# Recognizing the glycine tail and mixed strands of ThiS

ThiS, the target, is a small bacterial protein that carries sulfur on its C-terminal glycine during thiamin synthesis. The face studied here poses a mixed chemical problem. Aliphatic residues (V34, I61, L63, V64) lie close to basic ones (R31, R36, K44, K59), and the chain ends in S65, G66 and G67, which offer little side chain to hold. A binder must cover greasy surface, answer positive charge and still find something to grip along a nearly bare tail.

The binder is an antibody Fv with a heavy chain (HC) and a light chain (LC), numbered sequentially along each chain. Every effect on binding described here, like every structure, comes from computation and not from a laboratory measurement.

Target, ThiS: MKILLNNRSEFFDADCLTISEIMESKSFKFRMLVVRLNDKLVKKEDYDTTPVKEGDDLKIIHLVSGG

Starting binder, the first baseline: VH: EVQLLESGGGLEQPGGSLRLSCVVSGFYSNVETVNWVRQAPGKGLEWVAIILLLINESYHADSVKGRFTISRDDSKNTLFLQMNNLRAEDTAVYYCTTAAQLSEDYGKVFWGQGTLVTVSS VL: DIVMTQSPLSLPVSPGEPASISCRSTQSLLYDDDNQLDWYLQKPGQSPQLLIYLASNRDSGVPDRFSGSGSGTYFTLKISRVEAEDFGVYYCVQLHDFKSTFGQGTKLEIK

Predicted starting complex, target first:
């Protein structure tokens, strides 16, 4: 599938992946994350069960302390 | 790598305005959040504001809310902090800071060198 | 807003001695098993530098004499043996609801 991930086109060799599977594939574990899928907020409790499909717009925002 | 350079500080009177710049060199497209942090002379660090570049949303400390605004010019890889209705307590060195999202630099935190703002009559 | 309170505000130590700095928050910083607290060091004349993220993880290049611990509302930064380059001001900072809050700072200074 081909999706928009953080405003960049990304290809994944699968028809569907969960948000958690995409995060694991990209090694996104550093900070508190804010996730929006097609402009809708996805809570952390739903990362394991929310599917991402061809053409989706996924934003995984890494929060950095003010600092 | 990502580098940050603040500019636009200077001397201003109470009630005046200044616009600070934060120029991001390196991989601007991989910068997702930028914070402004200030430090009054001889004092501690104080968070001022954040912009979430991917969704174009910003948040401000209560002490500056309604007076300070973040904006951006992606064609110049620059973030701005517009400071209006300045007060003596806004006197500080202002830093911009971010974390990189590239695989080599994933999670690394970068700070600028700071720009001094002085507000006095 | 979450208030961060550091103790002590000034910590005189001799090189070779251990040091311990605490940080307390008015709300739990625990979010789904991660404590959203970082530690920074600001050396004289320099920009702040990250030491510890998520309460206990050392940033790349940070010596293993630095360790962070704690959970919820109480956190500790420890230096097992203070070196000359360790003097400066240490800050804890939280990140909750996009709004960060710094502690007041702890000045680690030569005794």

In the starting model, HC E57 forms a salt bridge with target R36, and LC D32 does the same with K44. HC I55 and L54 cover I61, while LC L95 and F98 cover L63. Each candidate below alters the current baseline.

## HC L54R with LC S100Q

HC L54, in CDR-H2, packs against target N6 and I61. LC S100, in CDR-L3, hydrogen-bonds through its side chain to the backbone of G66. The candidate replaces them with arginine and glutamine. For this binder, the pair is predicted to hinder binding, so the baseline stays. Neither new side chain is placed reliably enough to describe its contacts. A plausible reason is that arginine is a poor substitute for leucine beside I61, but the two mutations are not separated.

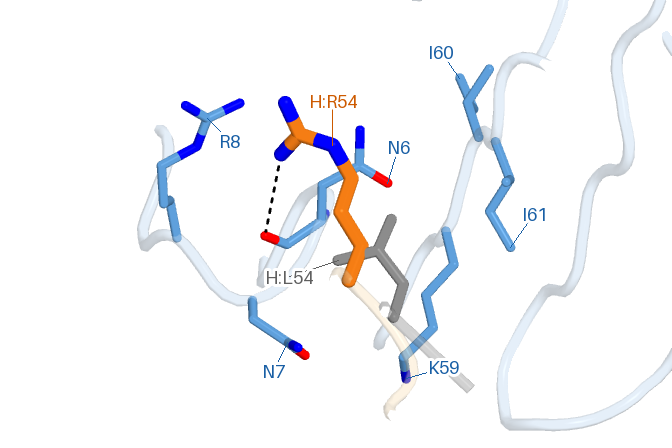
HC L54R near target N6, R8, K59 and I61, with the old side chain in gray, the new one in orange and the target's residues in blue. Each close-up shows one of several predicted models, with close polar atoms joined by dashes; some don't hold up in repeat predictions, and the text doesn't count them.

## HC N30Q, N35D and L52M

Three heavy-chain mutations come together. N30 only grazes target R8, N35 packs on G66, and L52 lies at the edge of L63. Judged against the baseline, their combined effect on binding is a predicted reduction, and none is kept. Q30 and M52 sit much as their predecessors did, while D35 moves its contact from G66 to G67. Elsewhere, HC E32 loses a hydrogen bond to N6, and HC Y106 loses one to H62. Those losses may contribute, though the contacts do not show which mutation is responsible.

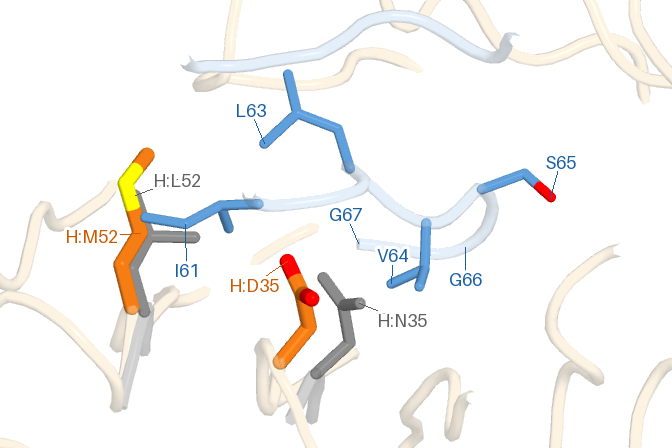
HC N35D and L52M near target I61, L63, G66 and G67.

## HC I55W

I55, in CDR-H2, packs on target R36, K59 and I61, where two basic side chains flank an aliphatic one. The mutation puts tryptophan there. Following I55W, the target is predicted to be bound better than by the baseline, and W55 is carried forward. The new side chain keeps all three contacts and adds V34. The likely reason is size: a broad aromatic surface can cover the aliphatic residues and the basic side chains at once.

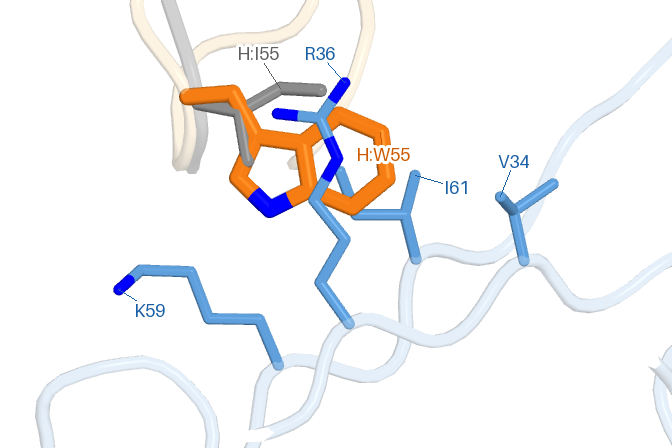
HC I55W against target V34, R36, K59 and I61.

## HC Y106E

Y106, in CDR-H3, packs on target F30 and H62. Its side chain also hydrogen-bonds to H62 and to the backbone of K29 and F30. The mutation substitutes glutamate. Checked in silico, Y106E looks like a downgrade in predicted binding, and the tyrosine stays. E106 makes no steady contact with the target. Glutamate has no aromatic ring to lay against F30, which probably accounts for part of the loss.

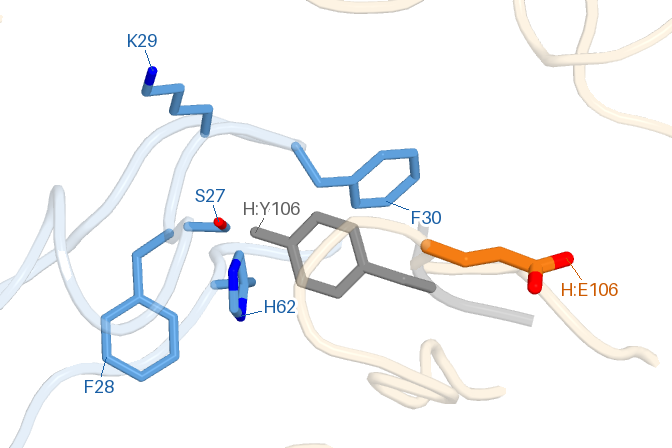
HC Y106E near target K29, F30 and H62.

## LC L95K

L95, in CDR-L3, packs on target M32, L63 and S65. Lysine takes its place. For this binder, L95K is predicted to hinder binding, and the baseline is unchanged. K95 keeps only S65. A charged side chain is an unlikely partner for M32 and L63, so the lost hydrophobic contact is the probable cause.

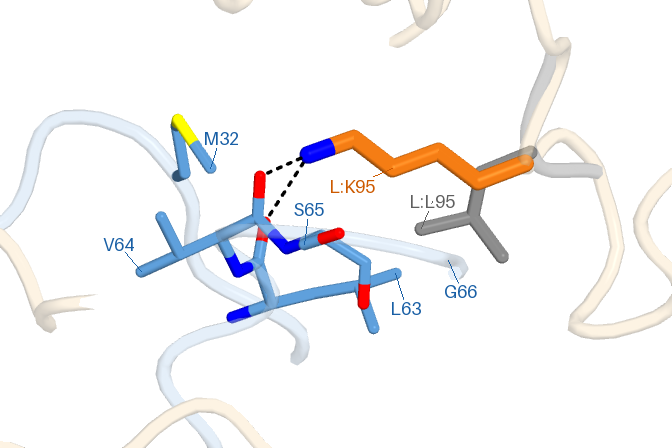
LC L95K near target M32, L63 and S65, with the old binder laid onto the new pose.

## HC Y106D with G107I

This candidate returns to Y106 with another acid, aspartate, and also changes its neighbor. G107 hydrogen-bonds through its backbone to target R31, and the mutation gives it an isoleucine side chain. Judged against the baseline, the pair's predicted effect on binding is about neutral, and neither mutation is carried forward. D106 makes no steady contact, while I107 packs on V64 and the whole pose shifts. The new aliphatic contact may offset the lost tyrosine, but the pair cannot prove it.

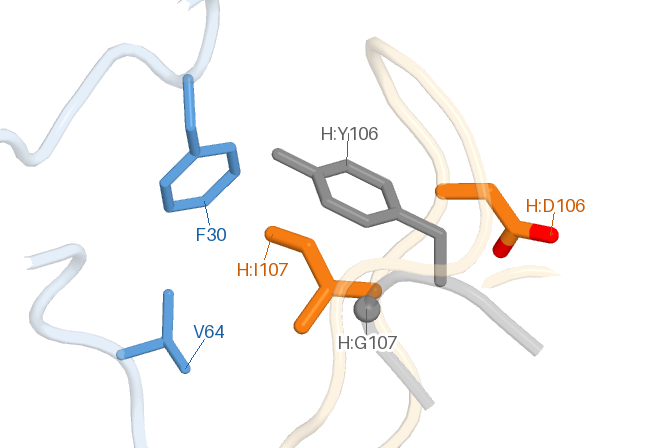
HC Y106D and G107I near target F30 and V64, with the old binder laid onto the new pose.

## LC D38L

D38, in CDR-L1, packs on target S65 and hydrogen-bonds to it. Leucine replaces it. Following D38L, the target is predicted to be bound worse than by the baseline, and the aspartate remains. L38 turns to M32 instead, and LC S100 loses its hydrogen bond to the backbone of G66. Leucine's side chain cannot hydrogen-bond to S65, so the tail probably loses a polar anchor.

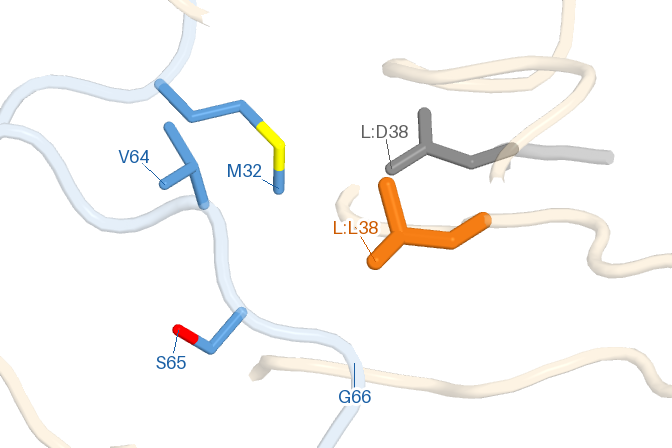
LC D38L near target M32, S65 and G66.

## HC L102I

L102, in CDR-H3, has no steady contact with the target. The mutation exchanges it for its isomer, isoleucine. Checked in silico, L102I looks like a step down in predicted binding, and it is dropped. I102 does not touch the target either. Other contacts are rearranged, with HC Q101 losing H62 and HC N35 gaining a hydrogen bond to the backbone of G67, but this mixture does not explain the result.

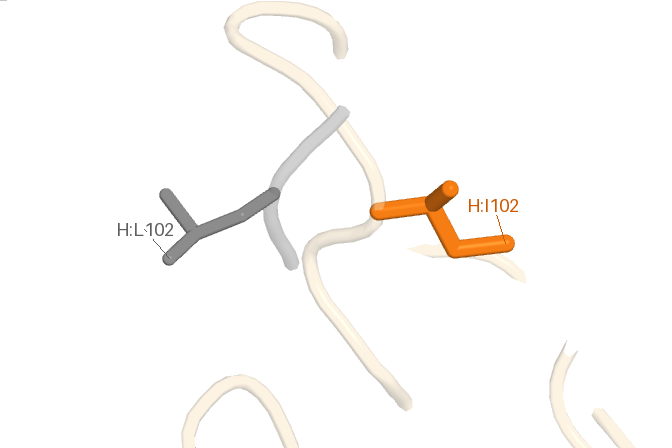
HC L102I, with the old binder laid onto the new pose and no target residue close enough to be drawn.

## HC E32K and G107H with LC L95T

HC E32, in CDR-H1, packs on target I61 and H62, and its side chain hydrogen-bonds to N6, to H62 and to the backbone of H62. Lysine replaces it, histidine replaces HC G107, and threonine replaces LC L95. For this binder, the trio is expected to hinder binding, so all three are set aside. K32 still packs on N6 and I61 but makes none of the former hydrogen bonds. H107 reaches H62 and V64, and T95 keeps S65 while trading M32 and L63 for V64. The missing hydrogen bonds and the smaller, more polar residue at LC 95 may both matter; their shares are unknown.

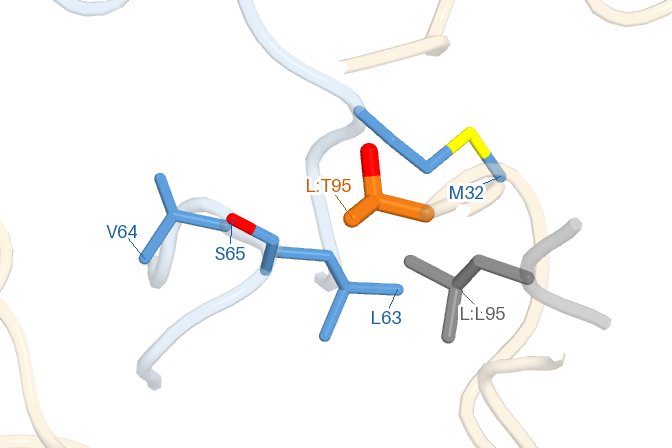
LC L95T near target M32, L63, V64 and S65.

## HC N30G and T33S with LC D38Y

HC N30 and T33 make only marginal contacts, the first with target R8 and the second with I61, H62 and L63. They become glycine and serine, while LC D38, the partner of S65, becomes tyrosine. Judged against the baseline, the combined effect on binding is a predicted reduction, and nothing is kept. Y38 packs on V64 and S65 but does not hydrogen-bond to S65, and LC S100 again loses the backbone of G66. The lost polar contacts are a possible reason, though the three mutations are not separated.

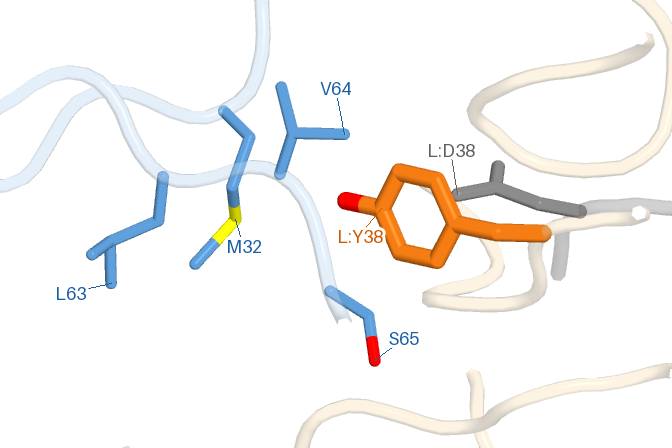
LC D38Y near target V64 and S65.

## HC G107I with LC V93Y and D97L

HC G107I returns, now with Y106 intact. Two CDR-L3 mutations join it: V93, which packs on target S65, becomes tyrosine, and D97, which has no steady contact, becomes leucine. Following these mutations, the target is predicted to be bound far better than by the baseline, and all three are carried forward. The pose shifts. I107 packs on G66 and pairs with G67 backbone to backbone, L97 packs on V34, and Y93 has no steady contact. HC W55 also gains a hydrogen bond to N6. Added aliphatic surface is a reasonable explanation, but the gain belongs to the set.

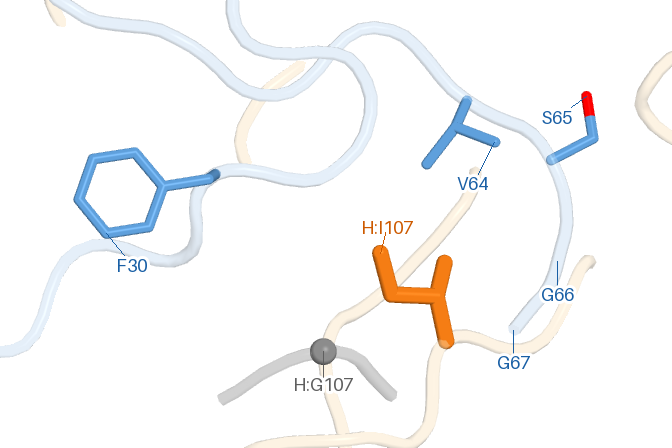
HC G107I near target V64, S65, G66 and G67.

## HC A99G with LC D34L

HC A99, in CDR-H3, packs on target S65, and LC D34, in CDR-L1, packs on M32. They become glycine and leucine. Checked in silico, the pair looks like an upgrade in predicted binding, and both mutations join the baseline. G99 only skims the tail, while L34 still packs on M32. HC N35 now hydrogen-bonds to the backbone of G66, and LC N57 to R31. An uncharged, aliphatic partner for M32 is a likely benefit, although A99G may contribute too.

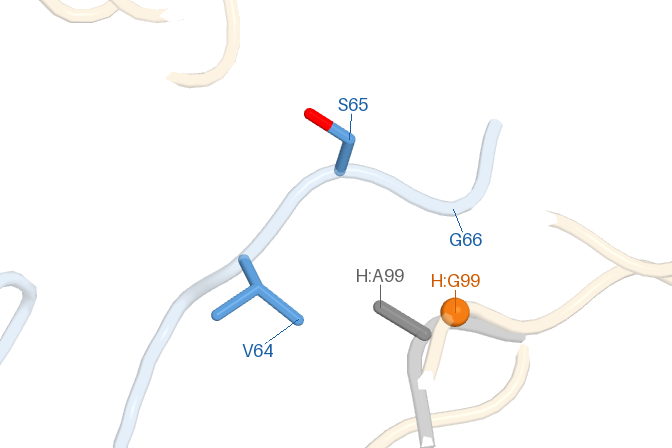
HC A99G near target V64, S65 and G66.

## HC W55I and I107V with LC N57K

HC W55 now packs on target R36, K59, I60 and I61, and its side chain hydrogen-bonds to N6 and to the backbone of I60. HC I107 packs on V64, and LC N57 hydrogen-bonds to R31. The candidate restores isoleucine at 55, trims 107 to valine and puts lysine at LC 57. For this binder, the trio is predicted to hinder binding severely, and the baseline stands. I55 loses R36 and both side-chain hydrogen bonds, V107 barely meets S65, and K57 places like charge beside R31. Each change is plausibly unfavorable; none can be blamed alone.

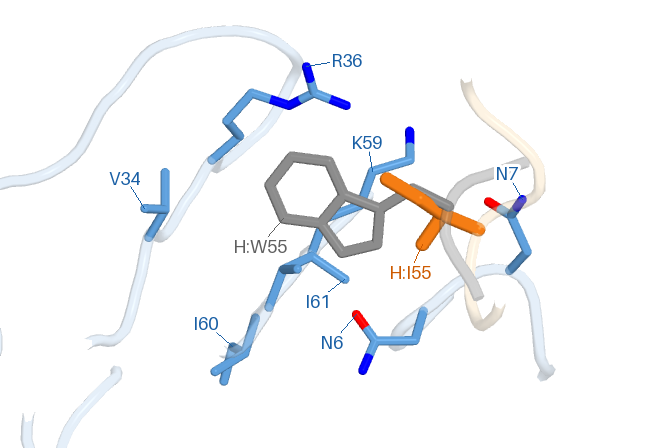
HC W55I near target N6, R36, K59, I60 and I61.

## HC L52H with L54A

Both residues lie in CDR-H2. L52 packs on target I61, and L54 packs on N6 while its backbone hydrogen-bonds to N7. They become histidine and alanine. Judged against the baseline, the effect on binding is a large predicted reduction, and both leucines stay. H52 still packs on I61 and A54 on N6, but the backbone bond to N7 is gone, as is W55's bond to the backbone of I60. Reduced aliphatic surface probably weakens this edge, with the two contributions unresolved.

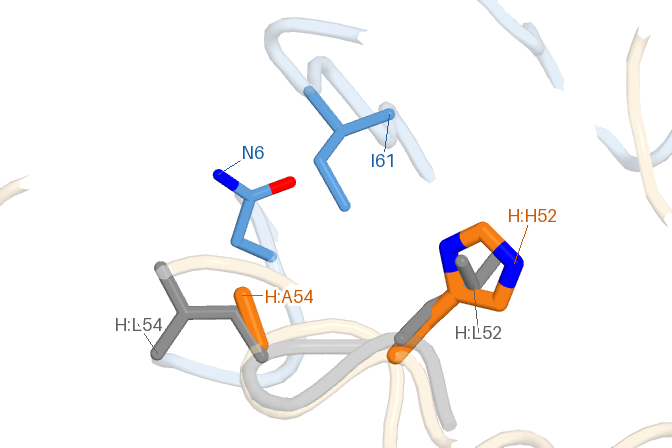
HC L52H and L54A near target N6 and I61.

## LC F98S

F98, in CDR-L3, packs on target V34 and L63. Serine replaces it. Following F98S, the target is predicted to be bound far worse than by the baseline, and the phenylalanine is retained. S98 makes no steady contact. Serine is too small and polar to replace an aromatic ring between two aliphatic residues, which fits the size of the loss.

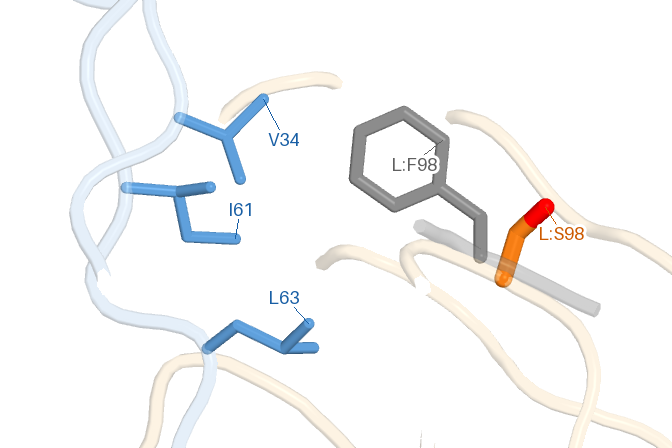
LC F98S near target V34 and L63.

## The final design

The best design overall is the baseline that stands after HC A99G with LC D34L. It carries HC I55W, A99G and G107I, and LC D34L, V93Y and D97L. It is predicted to bind far better than the starting binder, through a confidently modelled interface.

Final binder: VH: EVQLLESGGGLEQPGGSLRLSCVVSGFYSNVETVNWVRQAPGKGLEWVAIILLLWNESYHADSVKGRFTISRDDSKNTLFLQMNNLRAEDTAVYYCTTGAQLSEDYIKVFWGQGTLVTVSS VL: DIVMTQSPLSLPVSPGEPASISCRSTQSLLYDDLNQLDWYLQKPGQSPQLLIYLASNRDSGVPDRFSGSGSGTYFTLKISRVEAEDFGVYYCYQLHLFKSTFGQGTKLEIK

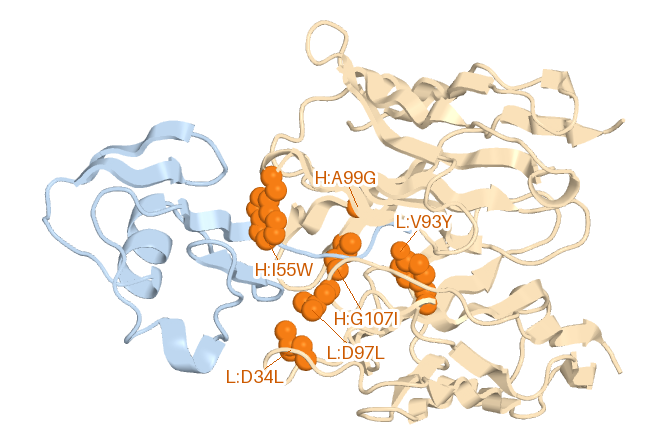
The whole final complex, with the target in pale blue, the binder in pale orange and the side chains that differ from the start as orange spheres.

## What this target wants from a binder

The predictions favor a large aromatic residue at HC 55, where tryptophan spans target R36, K59 and I61. They favor leucine at HC 52 and 54 beside it, though every replacement there was tested in combination. On the light chain, F98 is the clearest requirement, covering V34 and L63, and L95 should stay hydrophobic: lysine alone is predicted to be harmful, and threonine appears only in a losing set. Leucines at LC 34 and 97 suit M32 and V34, but both arrived with partners.

Polar groups matter where they meet specific partners. LC D38 suits S65 better than leucine does, and tyrosine fares no better in combination. HC E32 serves N6 and H62 in the starting model, keeping H62 in the final one, and its only tested replacement, lysine, belongs to a losing set. HC E57, never varied, bridges R36 and K59.

CDR-H3 calls for more caution. Isoleucine at HC 107 is part of the largest predicted gain, yet is about neutral beside Y106D. Tyrosine at HC 106 is favored over glutamate in the early baseline, but it is not among the final design's main contacts. What the predictions advise against is polar or shortened side chains over V34, I61 and L63, and added positive charge near R31.